# Nanobody substitutions against an HTH domain-containing protein

The target is an HTH domain-containing protein from Sulfolobaceae.

Target sequence: MDMELTPRLQDIIEILKVKGEVNVQDLALQLKVSPKTAKGYVRELERLGYASMDESGNIKLALDNSNQIEKNS

Starting nanobody, numbered sequentially along the chain: EVQLVESGGGLVQAGGSLRLSCAASGFISSINIMTWYRQAPGKEREWVAAISSGGTTYYADSVKGRFTISRDNSKNTVYLQMNSLKPEDTAVYYCNVLNIPPRGRVREYWGQGTQVTVSS

This is the structural model for those sequences.
């Protein structure tokens, strides 16, 4: 089964790009969904490798500006 | 690999306008975000405006109402229309592309920048 990046998940990536780090509670408010639903979206982004969420519910993009692919990434 | 070339910078008097362009070449994923940043001398780089591949736009409070971001997806080009320019808008403006491929890692690319100088 191919997994596709749905429009809702794309909106979340855009929010994370613009705001940097966002708490899942604030994300839920912005998307007008429950915190449980917002966590579900974020867990899917984590499964796809696009984002991470810490134990406090703070979410950020999983960028490969990393550490070691290129000198300036 | 993606290369970004900014253009349209220059010297303009306060109250004037400039239009920046950033042309992207190479592979751009169908889902992507194009962003303008700026960096003034002695300051940290700051986010200015962003536009998604779906057309949604975002602006920093300091430029809202004065700057307009737009894109031409057929040319993989993003524009920044800057009106009512102020001396504090003086900076090097950088184009940024975030590629979001259907598989693989999210990748970020930067242009080399174009200078904008607003004189009083």

All structures and binding changes described here come from computation, not from laboratory measurement.

## Proline 102 to serine and valine 106 to tyrosine

The predicted outcome of this pair is a loss of affinity. In the starting binder's CDR3 loop, Pro102 makes a backbone hydrogen bond to target Tyr50, and Val106 rests against target Tyr50 and Leu63. The mutant cannot be placed reliably on the target. Tyrosine may be too bulky here, but the two substitutions cannot be judged separately.

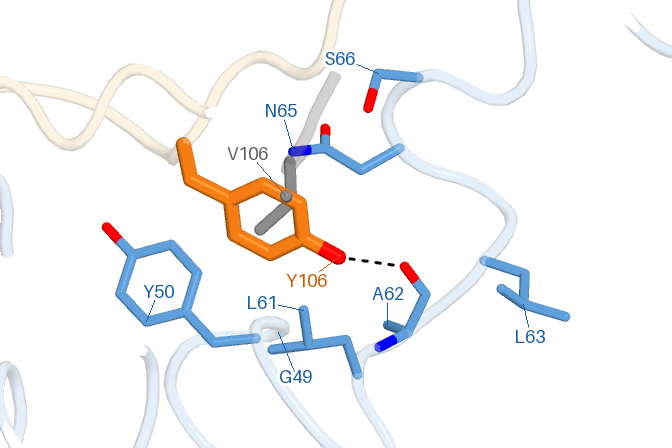
Valine 106 to tyrosine near target Tyr50 and Leu63, with the old side chain gray, the new one orange and target residues blue. These views use one predicted model apiece and draw its polar contacts as dashes; some don't hold up in repeat predictions, and the text doesn't count them.

## Leucine 98 to phenylalanine

This mutant is predicted to bind the target worse. Leu98, in CDR3, lies against target Lys17, whose long hydrocarbon stem suits a nonpolar neighbor. Phenylalanine is also nonpolar, yet no dependable complex emerges, suggesting that its larger, rigid ring does not fit.

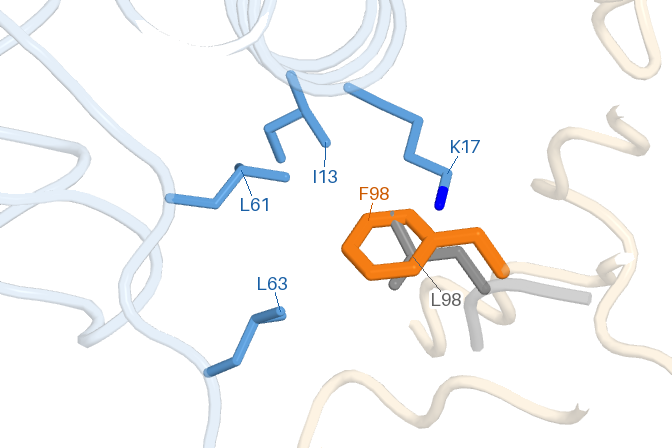
Leucine 98 to phenylalanine among target Ile13, Lys17, Leu61 and Leu63.

## Arginine 105 to histidine

The mutant shows essentially unchanged binding in the prediction. Arg105, in CDR3, only grazes target Asp64, whereas histidine packs against it. The closer contact brings no clear benefit, and the starting sequence remains the working design.

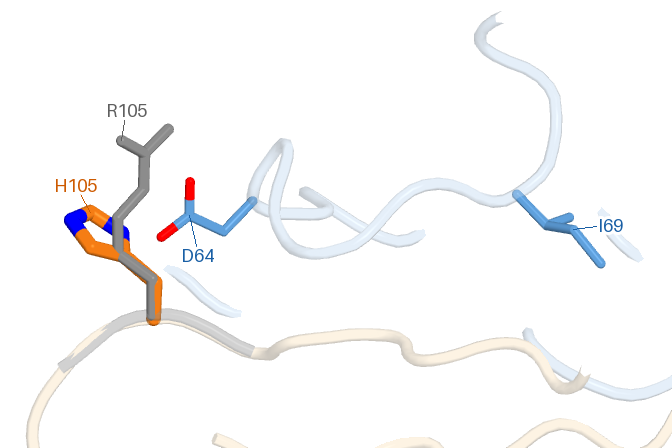
Arginine 105 to histidine beside target Asp64 and Ile69.

## Glycine 104 to glutamate and arginine 107 to tyrosine

With these substitutions, the binder is expected to underperform the working design. In CDR3, Gly104 brushes target Tyr50 and Arg107 has no lasting target contact. The mutant's placement is uncertain, and those sparse contacts do not explain the loss. One possibility is that the loop needs glycine's backbone freedom.

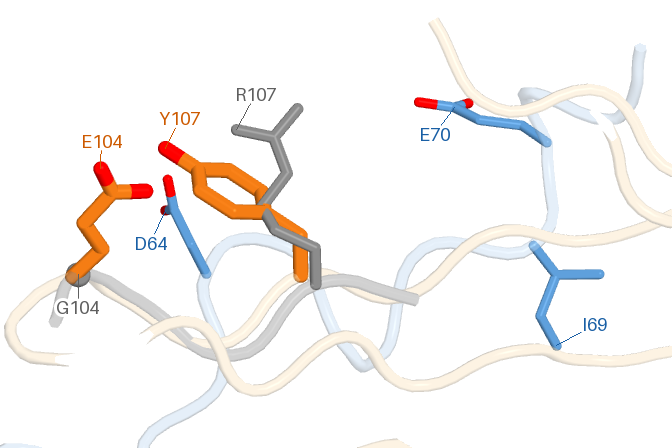
Arginine 107 to tyrosine and glycine 104 to glutamate, with target Asp64, Ile69 and Glu70.

## Arginine 105 to lysine and valine 106 to glutamate

Here the computed verdict is far worse, with no trustworthy binding position. Lysine keeps the charge of the binder's Arg105, which hardly reaches target Asp64. Glutamate instead puts a charge where Val106 meets target Tyr50 and Leu63. That mismatch is the likelier cause, though this mutant does not isolate it.

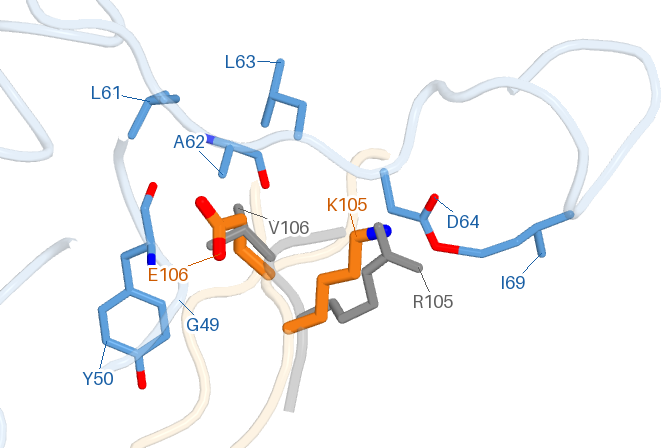
Valine 106 to glutamate and arginine 105 to lysine, laid onto the earlier pose near target Tyr50, Leu63 and Asp64.

## Serine 52 to phenylalanine and glycine 104 to aspartate

Calculations indicate that this pair disfavors complex formation. Ser52, in CDR2, packs against target Glu14 and hydrogen bonds to it, a bond phenylalanine's ring cannot make. Aspartate adds charge and restricts the backbone where the binder's Gly104 skims target Tyr50. Either could explain why no convincing complex forms.

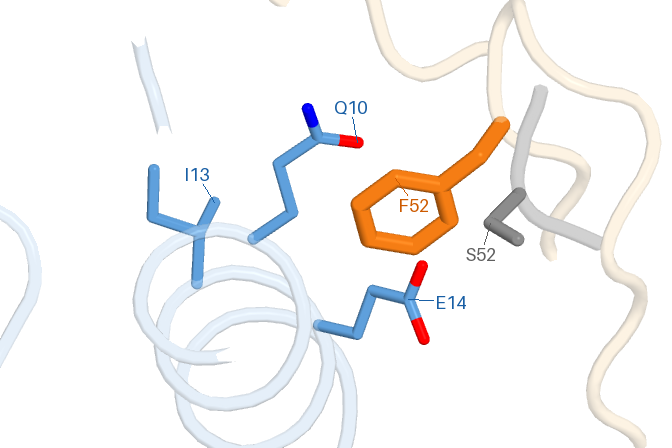
Serine 52 to phenylalanine facing target Gln10, Ile13 and Glu14.

## Leucine 98 to arginine, proline 102 to alanine and glutamate 108 to serine

The predicted outcome is a large loss of affinity, and the binder has no well-defined position. Originally Leu98 packs against target Lys17, Glu108 forms a salt bridge with that lysine, and Pro102 bonds through its backbone to target Tyr50. Removing the lysine's acidic partner while setting another positive charge beside it is plausibly costly, although each substitution's share is unknown.

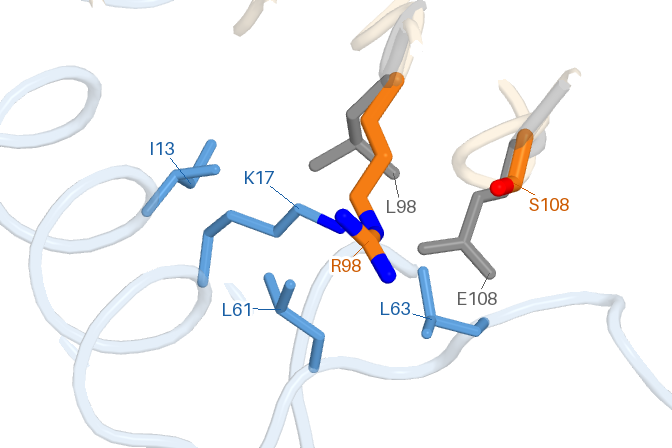
Leucine 98 to arginine and glutamate 108 to serine, laid onto the earlier pose around target Lys17 and Leu63.

## Arginine 103 to lysine and arginine 105 to histidine

This mutant is predicted to bind about as well as the working design. At CDR3 position 103, arginine and lysine alike make only glancing contact with target Tyr50. The binder's His105 again packs against target Asp64. Both positions appear tolerant in this arrangement, and neither substitution is kept.

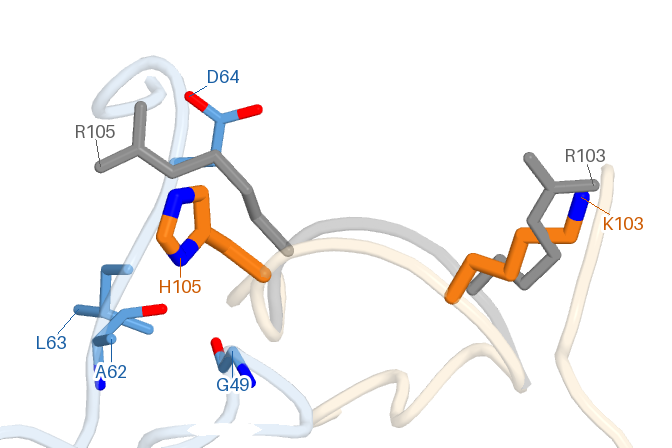
Arginine 105 to histidine and arginine 103 to lysine near target Gly49 and Asp64, with the old binder laid onto the new pose.

## Isoleucine 33 to lysine and glutamate 108 to methionine

The mutant shows much poorer predicted binding and cannot be positioned with confidence. Ile33, in CDR1, sits against target Ile13, Glu14 and Lys17. Lysine brings a positive charge toward target Lys17 just as methionine removes the binder's salt bridge to it. Together they probably leave that lysine in unfavorable surroundings.

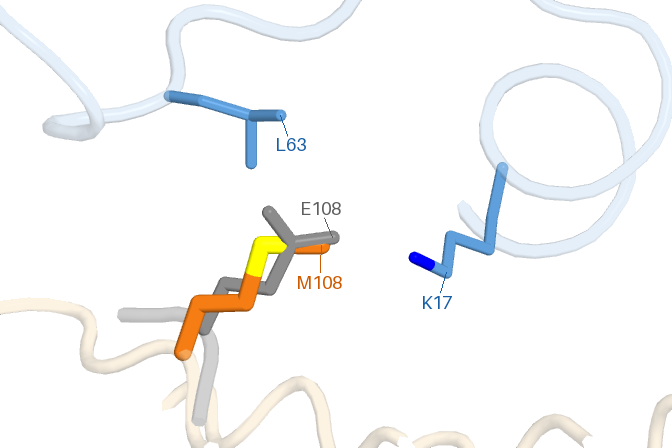
Glutamate 108 to methionine, laid onto the earlier pose beside target Lys17 and Leu63.

## Isoleucine 33 to threonine

With this substitution, the binder is expected to outbind the working design. Threonine is branched like isoleucine but smaller, and carries a hydroxyl. It gives up packing against target Ile13 and Glu14, still touches Lys17, and hydrogen bonds to Glu14. A small polar residue seems to suit this charged stretch of helix.

The binder also shifts. Its Ile100 gains packing against target Gln10 and Glu14 and a backbone hydrogen bond to Gln10, while its Trp47 leaves target Val18 and its Ser52 leaves target Glu14. The benefit may therefore reflect the whole rearrangement. This mutant becomes the working design.

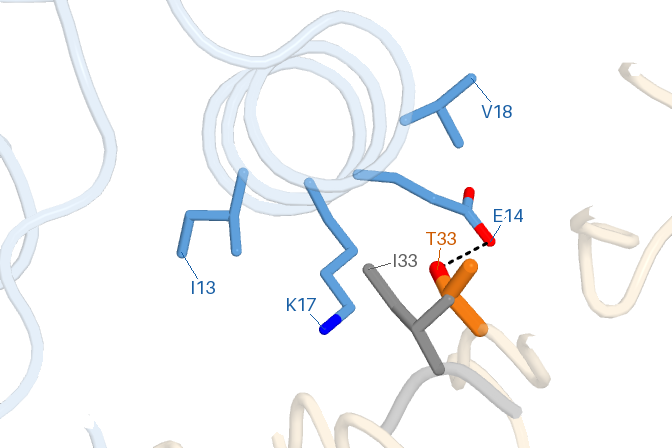
Isoleucine 33 to threonine facing target Ile13, Glu14, Lys17 and Val18.

## Isoleucine 100 to leucine and valine 106 to glycine

The computed verdict on this pair is better, and the binder moves again. In CDR3, Ile100 lay against target Gln10, Ile13 and Glu14, with a backbone bond to Gln10; Leu100 rests on target Tyr50 instead. Val106 touched target Ile13, Tyr50 and Leu63, with a backbone bond to Tyr50; Gly106 now hydrogen bonds, backbone to backbone, with target Ala62 and Asp64.

Losing a side chain may let the two backbones approach, though neither substitution can take sole credit. In CDR1, Ile31 moves from target Gln10 to Met3 and Leu5, and Thr33 trades target Glu14 and Lys17 for a hydrogen bond to Gln10. Both substitutions join the working design.

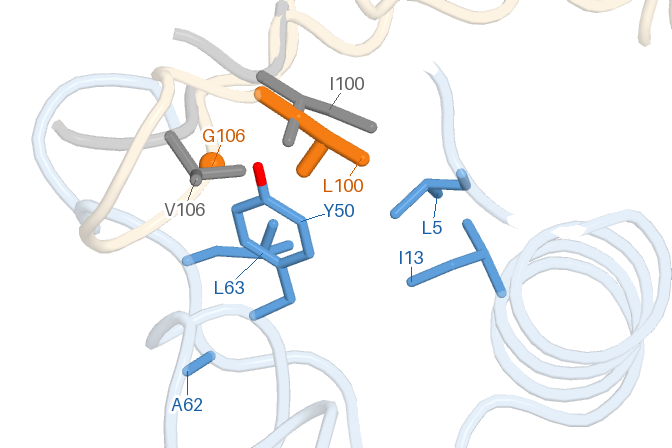
Valine 106 to glycine and isoleucine 100 to leucine near target Ile13, Tyr50, Ala62 and Leu63, with the old binder laid onto the new pose.

## Arginine 103 to glycine and arginine 107 to glutamate

Calculations indicate that this pair strongly disfavors complex formation. In the working design, Arg103 now packs against target Leu48 and hydrogen bonds to the backbone of target Arg47, despite their like charges. Glycine retains only a faint contact with Leu48. The binder's Arg107 forms a salt bridge with target Asp64, and glutamate replaces that attraction with a like charge. Lost packing and repulsion probably both contribute.

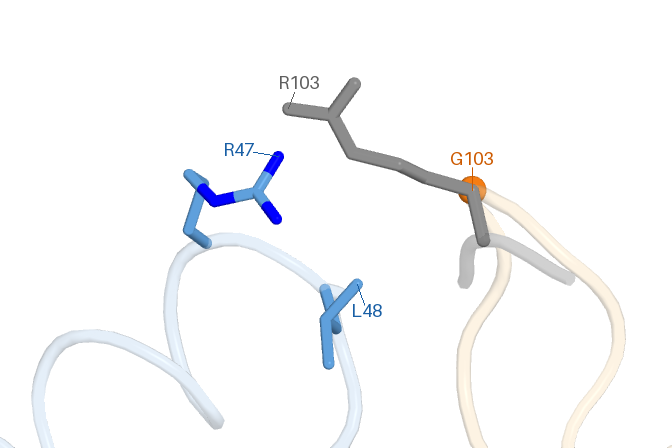
Arginine 103 to glycine beside target Arg47 and Leu48.

## Arginine 103 to tryptophan

The predicted outcome is a loss of affinity. Tryptophan removes the like-charge pairing with target Arg47 and packs against both Arg47 and Leu48, but lacks arginine's hydrogen bond to the target backbone. The binder's Pro102 also loses its backbone bond to target Tyr50, while Leu100 gains one and reaches target Ile13. The bulky ring may unsettle the loop.

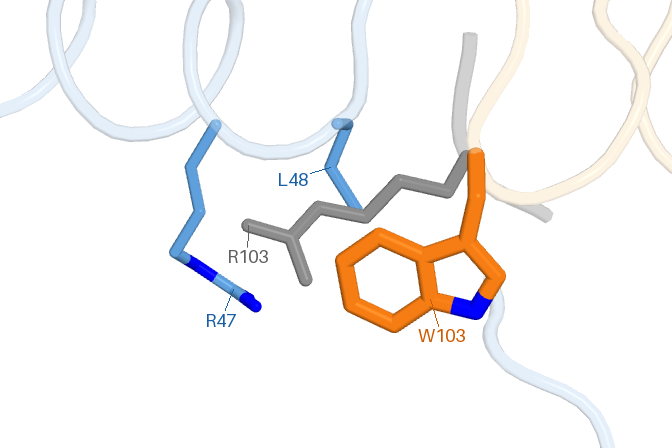
Arginine 103 to tryptophan beside target Arg47 and Leu48.

## Alanine 50 to serine, proline 102 to arginine and arginine 103 to tryptophan

This mutant is predicted to bind about as well as the working design, which stays unchanged. In CDR2, Ala50 scarcely reaches target Glu14, whereas serine hydrogen bonds to it. The binder's Arg102 lacks proline's backbone bond to target Tyr50 and only skims Met1, Met3, Leu48 and Tyr50. Its Trp103 this time keeps both the Leu48 packing and the bond to target Arg47's backbone. Because tryptophan alone lowers predicted affinity, the other substitutions together appear to compensate.

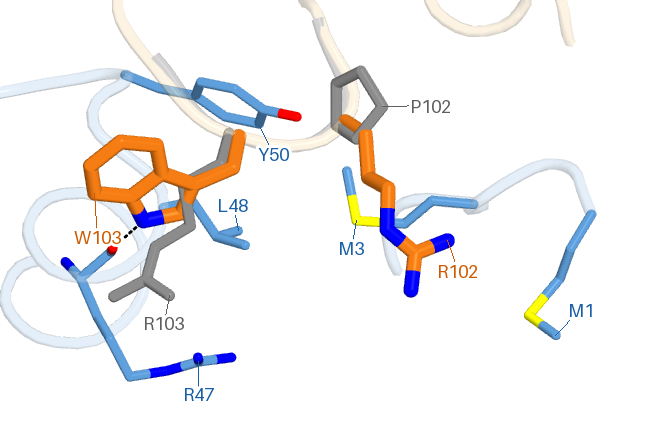
Proline 102 to arginine and arginine 103 to tryptophan, with target Met1, Met3, Arg47, Leu48 and Tyr50.

## Alanine 50 to serine, asparagine 99 to leucine and proline 102 to arginine

The mutant shows better predicted binding. The binder's Ser50 again hydrogen bonds to target Glu14, which alanine cannot do with its methyl group. Arg102 preserves proline's backbone bond to target Tyr50, so that bond does not require the ring. Neither asparagine nor leucine at CDR3 position 99 steadily touches the target.

Elsewhere, the binder's Leu100 adds packing against target Ile13, and its Thr35 switches from hydrogen bonding to packing with target Lys17. Its Trp47 and Tyr58 lose packing against target Glu14 and Gln10, respectively. Serine's new bond is a plausible contributor, but is never tested alone. All three substitutions enter the working design.

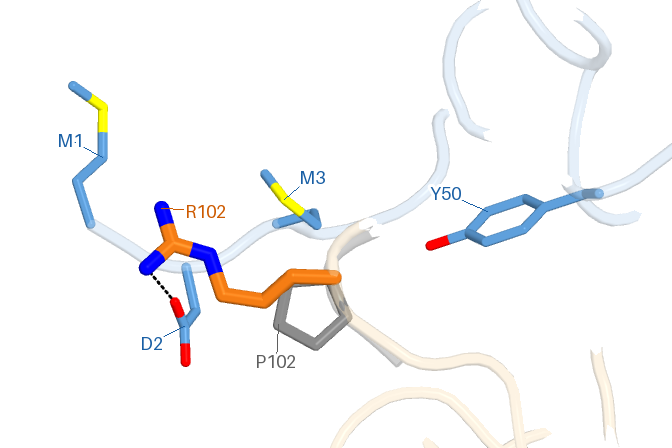
Proline 102 to arginine near target Met1, Asp2, Met3 and Tyr50.

## Serine 52 to lysine, proline 101 to arginine and glycine 104 to arginine

With these substitutions, the binder is expected to fall far short of the working design, and its placement becomes unreliable. Ser52 packs against target Gln10, Pro101 makes a backbone bond to target Tyr50, and Gly104 pairs with the backbone of target Leu48. Long, charged side chains may crowd these close contacts or reshape CDR3, but the effects cannot be separated.

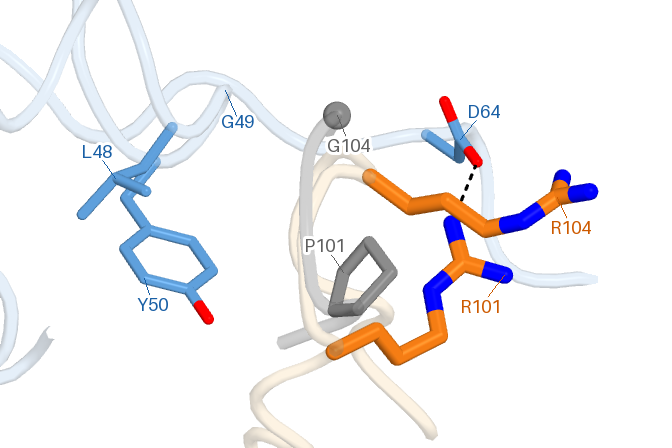
Glycine 104 to arginine and proline 101 to arginine near target Leu48, Gly49, Tyr50 and Asp64.

## Arginine 105 to lysine

The computed verdict is no real difference. The binder's Arg105 now lies along target Ala62, Leu63 and Asp64, hydrogen bonding to the Leu63 backbone and forming a salt bridge with Asp64. Lysine keeps the packing without those polar contacts, suggesting that they add little here. The working design retains arginine.

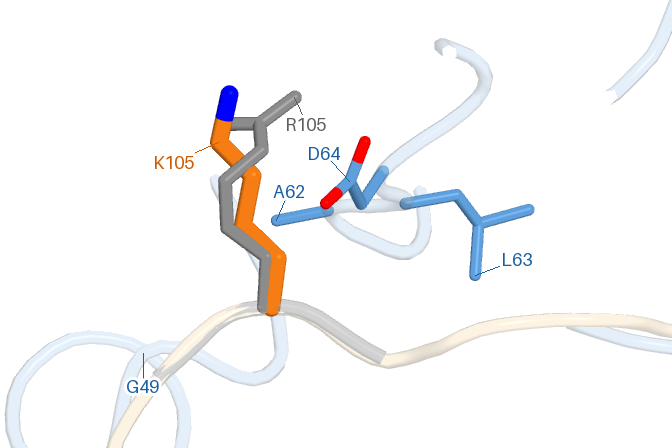
Arginine 105 to lysine beside target Gly49, Ala62, Leu63 and Asp64.

## What the predictions favor

The best design overall carries isoleucine 33 to threonine, alanine 50 to serine, asparagine 99 to leucine, isoleucine 100 to leucine, proline 102 to arginine and valine 106 to glycine. It is predicted to bind far better than the starting nanobody, through a confidently modelled interface.

Final sequence: EVQLVESGGGLVQAGGSLRLSCAASGFISSINTMTWYRQAPGKEREWVASISSGGTTYYADSVKGRFTISRDNSKNTVYLQMNSLKPEDTAVYYCNVLLLPRRGRGREYWGQGTQVTVSS

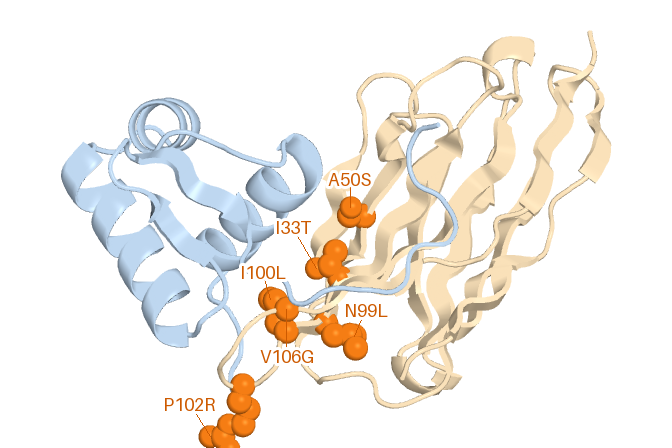
The whole final complex, with the target pale blue, the binder pale orange and side chains that differ from the start as orange spheres.

Along the target helix from Gln10 to Val18, the predictions favor small hydroxyl-bearing residues: binder Thr33 bonds to Gln10 and Ser50 to Glu14, with Tyr58 bonding to Asp11. Target Lys17 is best served by the binder's aliphatic Leu98, polar Asn96 and acidic Glu108. Nonpolar contacts come from binder Ile31 on target Met3 and Leu5, Trp47 on Val18, and Leu100 on Ile13 and Tyr50.

CDR3 relies heavily on its backbone. Binder Pro101 and Arg102 bond to target Tyr50, Gly104 to Leu48, and Gly106 to Ala62 and Asp64, which suggests keeping both glycines. Arginine is favored at binder position 103, against target Leu48, and at 107, opposite target Asp64, while 105 also accepts lysine.

The clearest substitutions to avoid are phenylalanine at binder position 98 and tryptophan at 103, each predicted to weaken binding on its own. Evidence from combined substitutions also argues against positive charge near target Lys17, removal of its acidic partner, negative charge facing target Asp64, and bulky or charged side chains at binder positions 52, 104 and 106.